How does a nanobody grip a surface where small, greasy patches lie among charged side chains? The site on this BON domain-containing protein from Streptomyces atratus is mostly helical, with a strand and loops at its edges. A binder must cover its alanines, valines and leucine while accommodating nearby glutamates and arginines.

Target sequence: MHRSALLNAPIRDDAGIREEIESRILAEHFPSARNTIEVTVRNGVVNVSGRIAEADVPRLLAAVEAIDDVTEVVDHLNTVTG

Starting nanobody: QVQLVETGGGLVQAGGSLRLSCAASGSTPGNQLMGWFRQAPGKEREFVATITDKKLFKYYADSVKGRFTISRDNGKNMVYLQMHSLKPEDTAIYYCAALDLEKNRPFLLEWYWGQGTQVTVSS

In silico complex, binder last:
Amino acid sequence: MHRSALLNAPIRDDAGIREEIESRILAEHFPSARNTIEVTVRNGVVNVSGRIAEADVPRLLAAVEAIDDVTEVVDHLNTVTG
Amino acid sequence: QVQLVETGGGLVQAGGSLRLSCAASGSTPGNQLMGWFRQAPGKEREFVATITDKKLFKYYADSVKGRFTISRDNGKNMVYLQMHSLKPEDTAIYYCAALDLEKNRPFLLEWYWGQGTQVTVSS
């Protein structure tokens, strides 16, 4: 089975979930935070850490929760206030 | 699109309790984040609590953890904020807010806002 078959099937592995978070969510909607946020994924459990504005936390976490195959989101973010 | 109407604000003594309600009407998305923000005079609007639609994950600002509880009435598009142990610092206009999470809408992660309801906590 080639890597192209993984790209055509539903994303089920942790690397695919991580790539979706980094490319579709962070880069597109949180560009100022994308380089300060670290994302790890293990068995559908997403750990989010790094610095972000407190007002952006619920948007980020909810967008991650909405991804298929994500079962839990663990929030280790350090919030900053303006 | 969606209209949000807050009720339940008012004047309460420190240490007291209050329950805010938010009714969503109009066109409702199939997956949304709903919650509460607040704005005190001279300050920026700040996050208070949110709850997701499908998995009912709840998030709270550190300043309200243990004192406030967010909940959702399944199928009614109602969101509630139960506030206990209120402090003068909780005085603010409280806004219901909603965010559309449909994954085919990559261009927006922007909040819809209600009109706000005043909560005043007296010493």

All structures and outcomes here are computed, not measured, with each mutation's effect inferred from a model's assessment of the interface. Residues are numbered sequentially along each chain, not by an antibody scheme. Every variant is made from, and compared with, the best design so far, called the working design.

What does L101I/P106K do in the binder's CDR3, where L101 rests on target A62 and the P106 backbone hydrogen-bonds to target H29? Predicted binding is about the same. The model cannot place this variant reliably, so its contacts offer no lesson, and the starting sequence stays.

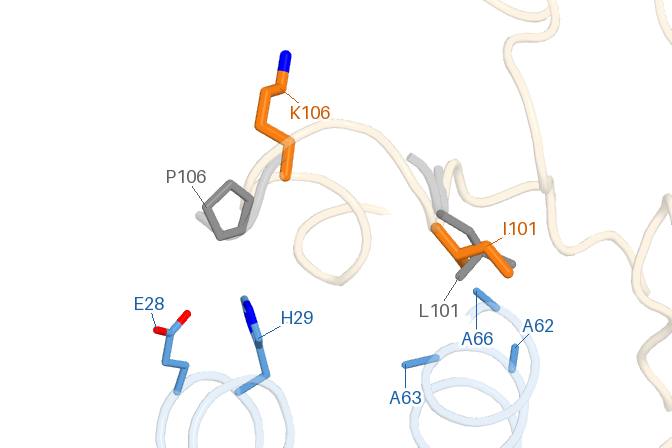
L101I/P106K near target H29 and A62, with old side chains in gray, new ones in orange and target residues in blue. These views use one predicted model apiece and draw its polar contacts as dashes; the text follows the consensus of the predictions, so the two can differ.

How does L33I/F57I fare, given that L33 in CDR1 touches target P58 and A62, and F57 in CDR2 touches target E65? It is expected to be a weaker binder. No dependable pose emerges to explain why.

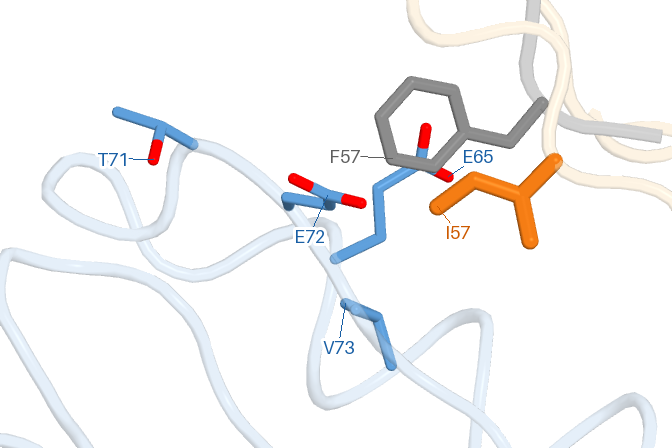
F57I beside target E65, T71, E72 and V73.

What about larger aromatic side chains at those same contacts, with L33Y/F57W? This too is predicted to weaken binding, again with an uncertain pose. Neither pair replaces the original leucine and phenylalanine.

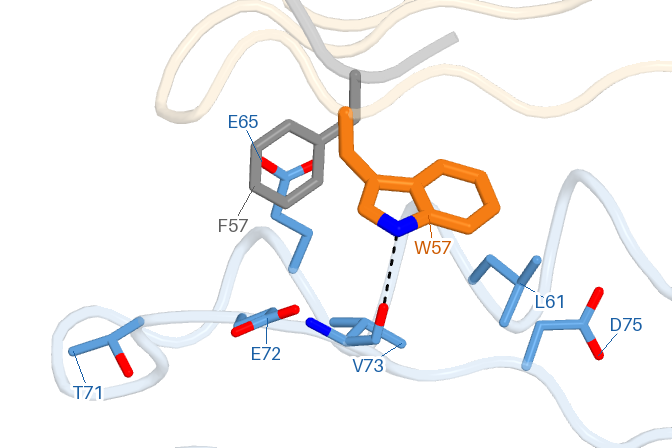
F57W near target L61, E65, V73 and D75.

What follows from K55F/N104G/F107L? In CDR2, K55 hydrogen-bonds to the backbone of target E65 and V70, while in CDR3, N104 has no steady partner and F107 grazes target H29. The modelled interface improves, and this becomes the working design. F55 spreads over target E65, V70, T71, E72 and V73, with a backbone hydrogen bond to E65. L107 packs against target H29 and bonds to it through its backbone, while G104 has no steady contact. Binder K54 takes over the bond to target V70. The ring's broad coverage plausibly helps, though the three mutations cannot be separated.

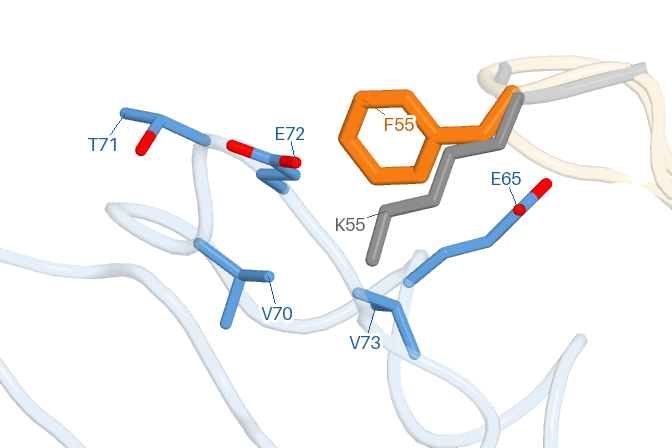
K55F against target E65 and V70 to V73, with the old binder laid onto the new pose.

What does N31I/F55H/L107I make of that arrangement, in which N31 in CDR1 touches target A66, F55 covers the strand edge and L107 leans on target H29? The variant is less likely to bind, by the model. H55 adds a hydrogen bond to target E65 but leaves V70 through V73. I31 loses its contact, and I107 keeps only the backbone bond. The extra polar contact probably cannot repay so much lost packing.

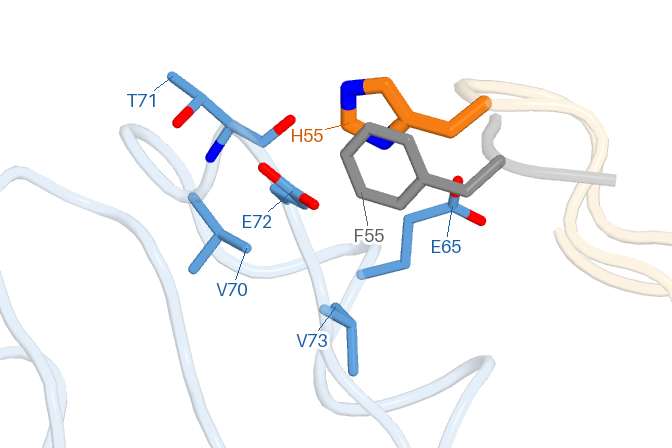
F55H beside target E65 and V70 to V73.

Does T52L/L101V suit the target helix? T52 in CDR2 packs on target A62 and E65 and hydrogen-bonds to E65, and L101 also meets A62. The pair is expected to hurt. V101 touches target A62 and A66. L52 keeps the packing but has no hydroxyl to offer the glutamate, and the backbone bonds from binder D53 and K54 to E65 also disappear. Disruption of this polar network is a likely cause.

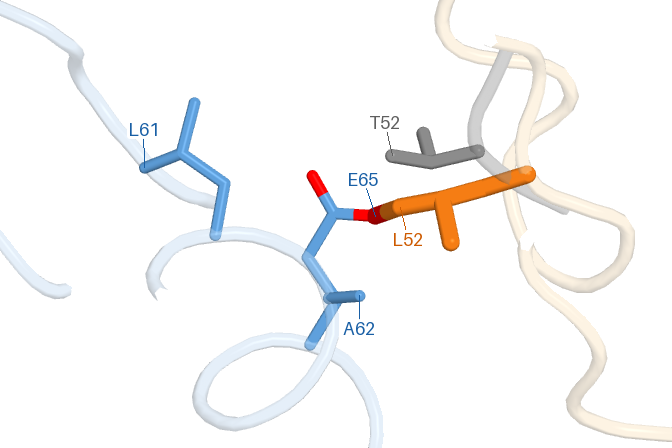
T52L near target L61, A62 and E65.

What happens with F57G/K103L/W111D? F57 now lies on target L61 and V73, while in CDR3, K103 forms a salt bridge with target D68 and W111 brushes target R59. The modelled interface deteriorates, with no reliable pose. Two aromatic rings and a charge pair are removed at once, so the loss cannot be pinned on any one.

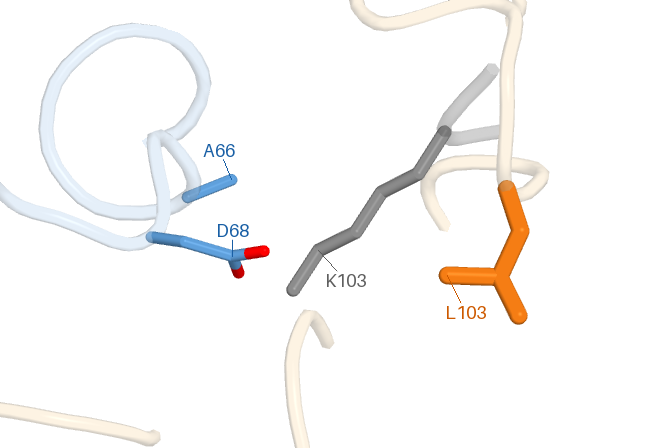
K103L near target A66 and D68.

How does CDR3 respond to L101V/E102D/L109M, when L101 touches target A62, E102 has no steady partner and L109 meets target H29 and F30? The result is expected to be a stronger binder and is carried forward. V101 settles on target A63 and A66, and M109 reaches across H29, R59 and A63. D102 remains free, while binder K103 gains contacts with target R24 and A66. A compact valine and a flexible methionine may let the loop sit closer. L101V also appeared in the rejected pair with T52L, so its company matters.

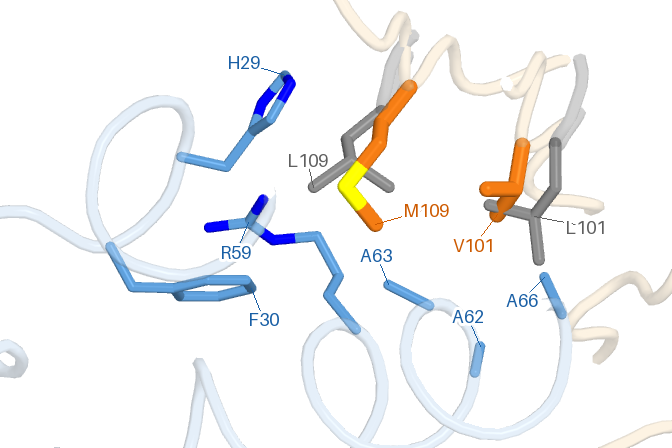
L109M and L101V near target H29, F30, R59, A63 and A66.

What is the effect of D53N/F55Y/L99F? In CDR2, D53 only skims target E65 and F55 covers E65 and V70 through V73, while L99 in CDR3 touches target R59. The combination is predicted to weaken binding. N53 and F99 keep similar contacts. Y55 hydrogen-bonds to the backbone of target V70 and T71 but stops packing on V70, and binder M109 leaves target R59. The new bonds may not offset the cost of taking a hydroxyl out of water, though the other mutations could be responsible.

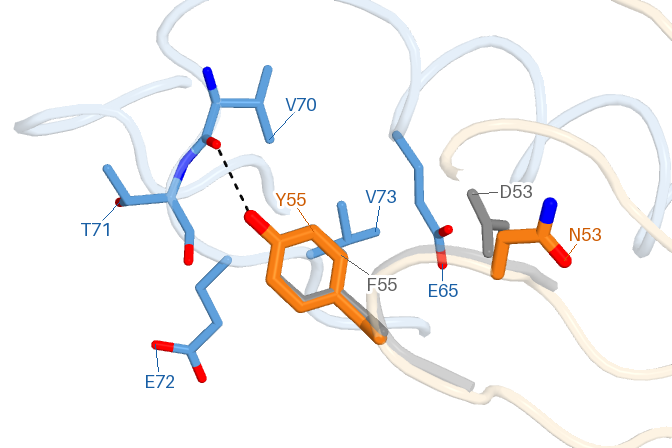
F55Y and D53N near target E65 and V70 to V73.

What comes of Q32N/K103H? Q32 in CDR1 has no steady contact, whereas K103 pairs with target D68, packs on A66 and hydrogen-bonds to R24 and A66. This variant is more likely to bind, by the model, and becomes the working design. The salt bridge is gone, but H103 packs on target E20, I25 and A66, bonds to E20 and the A63 backbone, and keeps its own backbone bond to R24. Binder L107 also reaches target I25, while N32 only grazes A62 and A66. Filling the space between the helices appears to be worth more than the charge pair.

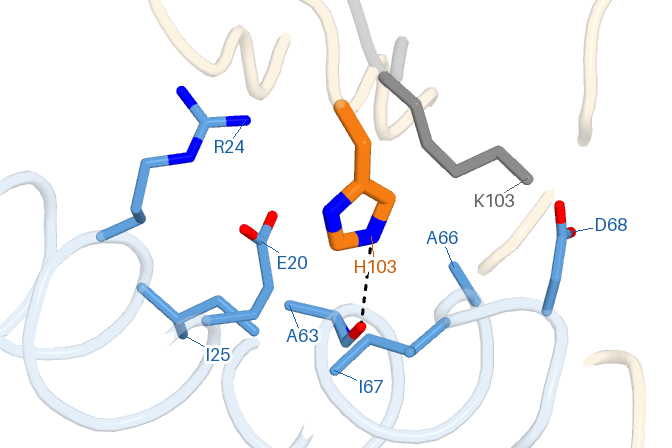
K103H among target E20, R24, I25, A63, A66 and D68.

And K54R/H103L, with K54 lying on target E65 and bonding to the V70 backbone, and H103 lodged among target E20, I25 and A66? The modelled interface improves, so both mutations are kept. R54 hydrogen-bonds to the backbone of target E65, I67 and V70, as suits a guanidinium group that can donate in several directions. L103 gives up the histidine's side-chain bonds, packs on target A66 and I67, and retains the backbone bond to R24. Either change could drive the gain, which comes even though binder F55 slips off target V70.

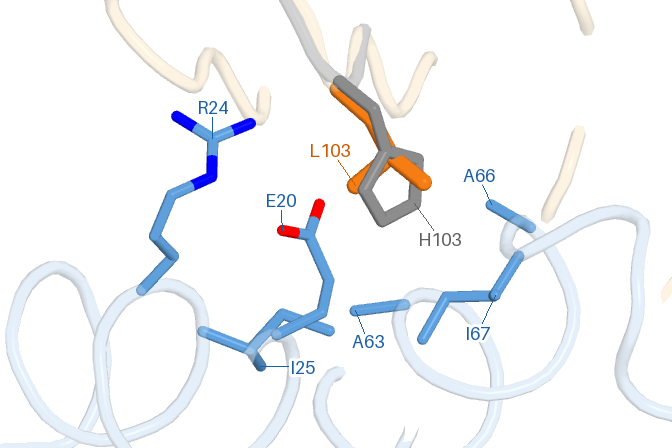
H103L near target R24, I25, A66 and I67.

How does L108T/W111D turn out, given that L108 in CDR3 scarcely meets target H29 and W111 rests on target R59? It is expected to hurt. T108 only brushes R59, D111 finds no steady partner despite its complementary charge, and binder L103 loses its hold on target R24, A66 and I67. The tryptophan may help to position the whole loop.

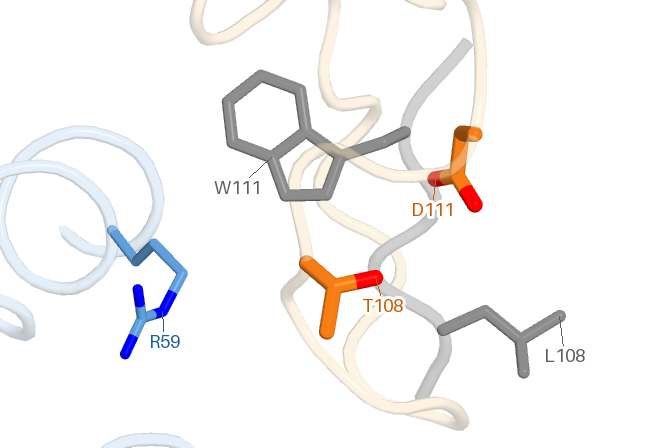
L108T/W111D near target R59, with the old binder laid onto the new pose.

What does V101I/L108S change, with V101 on target A63 and A66 and L108 at the fringe of target H29? The model finds it about as likely to bind, and the working design stays. I101 shifts to target A62 and A63, and S108 remains peripheral. Binder M109 and W111 lose some packing, yet the variant seems to absorb these changes.

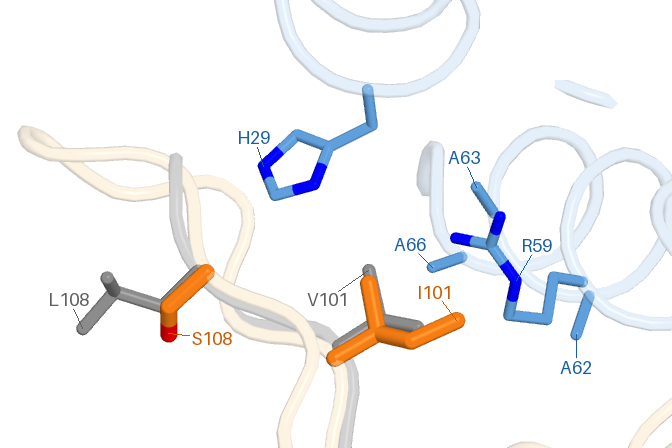
V101I/L108S near target H29, R59, A62, A63 and A66.

How do the tyrosines of L103Y/L108Y compare with the leucines, of which L103 contacts target R24, A66 and I67 and L108 grazes target H29? They are predicted to weaken binding. Y103 packs more widely, adding target E20 and I25, and bonds to the A63 backbone, but the backbone bond to R24 is lost. Y108 has no steady contact. The large ring at 103 may push the loop out of register.

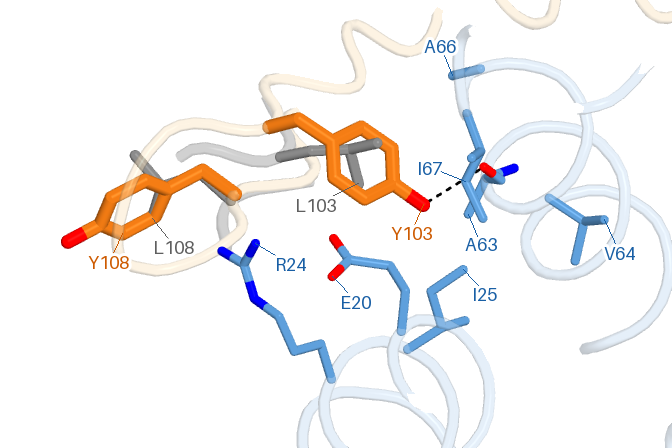
L103Y/L108Y with target E20, R24, I25, A63, A66 and I67.

What about N31I/F57G/L103F, when N31 no longer has a steady contact, F57 covers target L61 and V73, and L103 sits on target A66 and I67? The modelled interface deteriorates. I31 stays unengaged, and G57 has no side chain to cover the hydrophobic patch. F103, like tyrosine, reaches target E20 and I25 but loses the bond to R24. Both the missing ring and the added one are plausible causes.

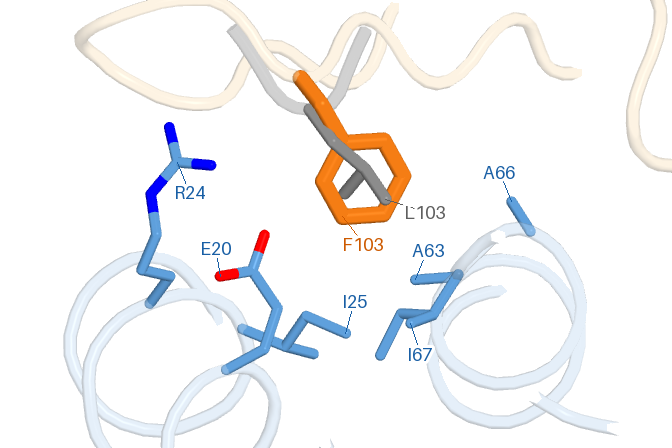
L103F among target E20, R24, I25, A66 and I67.

What does Y59H/V101W do where binder Y59, in CDR2, covers target V57, P58 and L61, and V101 fits against target A63 and A66? The variant is expected to be a much weaker binder. H59 no longer reaches L61, W101 has no steady contact, and binder G104 and W111 let go of target R24 and R59. Tryptophan is probably too bulky for the spot over the alanines, and the smaller ring at 59 may add to the loss.

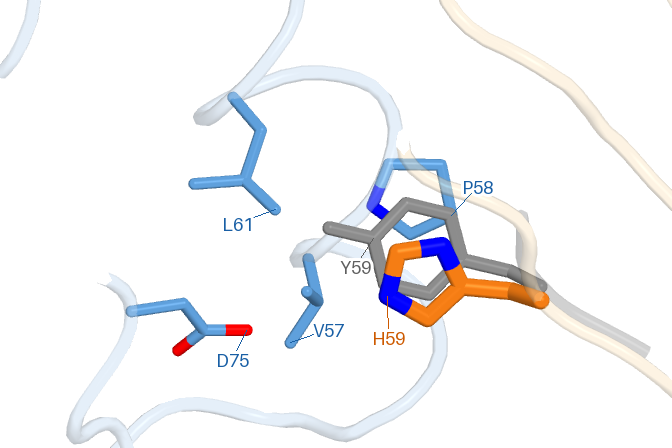
Y59H near target V57, P58, L61 and D75.

How does Y59W/L108I fare, replacing that same tyrosine on target V57, P58 and L61 and the leucine skimming target H29? Predicted binding is essentially unchanged, and the mutations are not adopted. W59 covers the same residues as tyrosine, while I108 makes no steady contact. A large aromatic ring seems sufficient here, with little to gain from extra size.

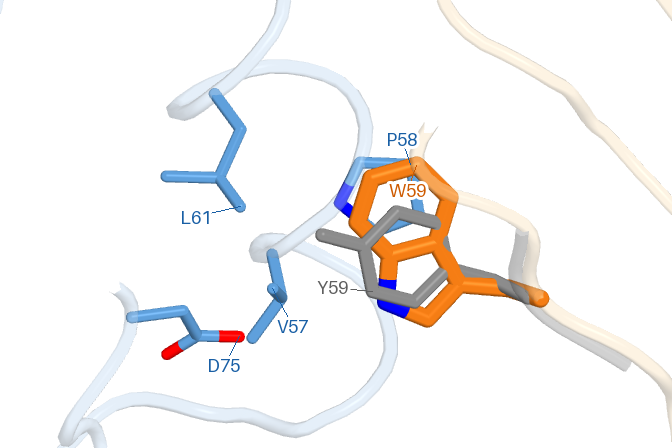
Y59W beside target V57, P58, L61 and D75.

What results from T52V/F55Y/M109F? T52 hydrogen-bonds to target E65, F55 spans target E65 and T71 through V73, and M109 touches target H29, F30, R59 and A63. This variant is far less likely to bind, by the model. F109 keeps the methionine's partners, but V52 loses the hydrogen bond and its contact with target A62. Y55 bonds to the target T71 backbone while leaving E65 and V73. As with T52L, loosening the hold on E65 is a likely explanation.

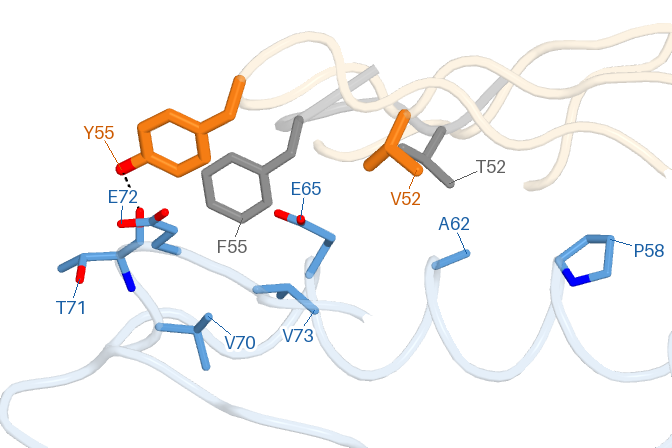
F55Y and T52V near target A62, E65 and V70 to V73.

The best design overall is the one reached with K54R/H103L. Relative to the start it carries Q32N/K54R/K55F/L101V/E102D/K103L/N104G/F107L/L109M, and it is expected to be a far stronger binder, with a confidently modelled interface.

Final nanobody: QVQLVETGGGLVQAGGSLRLSCAASGSTPGNNLMGWFRQAPGKEREFVATITDRFLFKYYADSVKGRFTISRDNGKNMVYLQMHSLKPEDTAIYYCAALDVDLGRPLLMEWYWGQGTQVTVSS

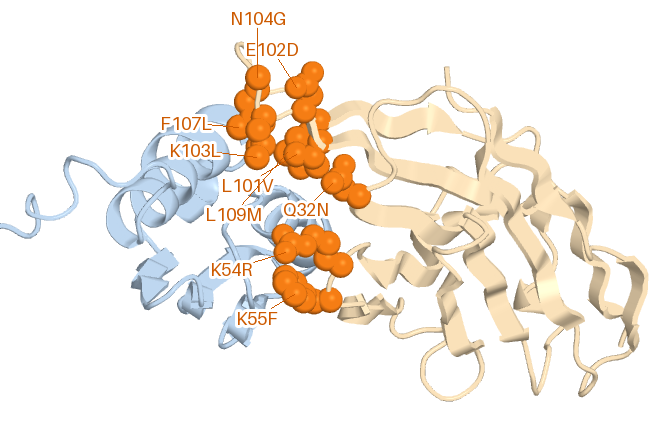
The final complex, with the target in pale blue, the binder in pale orange and the side chains that differ from the start as orange spheres.

What, then, does this target want? The predictions favor a polar grip on target E65 and the nearby backbone, supplied by a hydroxyl at binder position 52 and arginine at 54. Beside it they favor aromatic cover: phenylalanine at 55 on target T71 through V73, phenylalanine at 57 on target L61 and V73, and tyrosine or tryptophan at 59 on target V57, P58 and L61.

In CDR3 they favor hydrophobic side chains of modest size: valine or isoleucine at 101 over the target's alanines, leucine at 103 on target A66 and I67, and leucine at 107 and methionine at 109 around target H29. The backbone of binder residues 103, 104 and 107 should stay within bonding reach of target R24 and H29, and tryptophan at 111 should rest on target R59. Position 108 seems to contribute little directly.

The predictions argue against removing the hydroxyl at 52, polar rings at 55, glycine at 57, tryptophan at 101, tyrosine or phenylalanine at 103, and aspartate at 111. Each of these was tried alongside other mutations, so they describe patterns rather than isolated effects.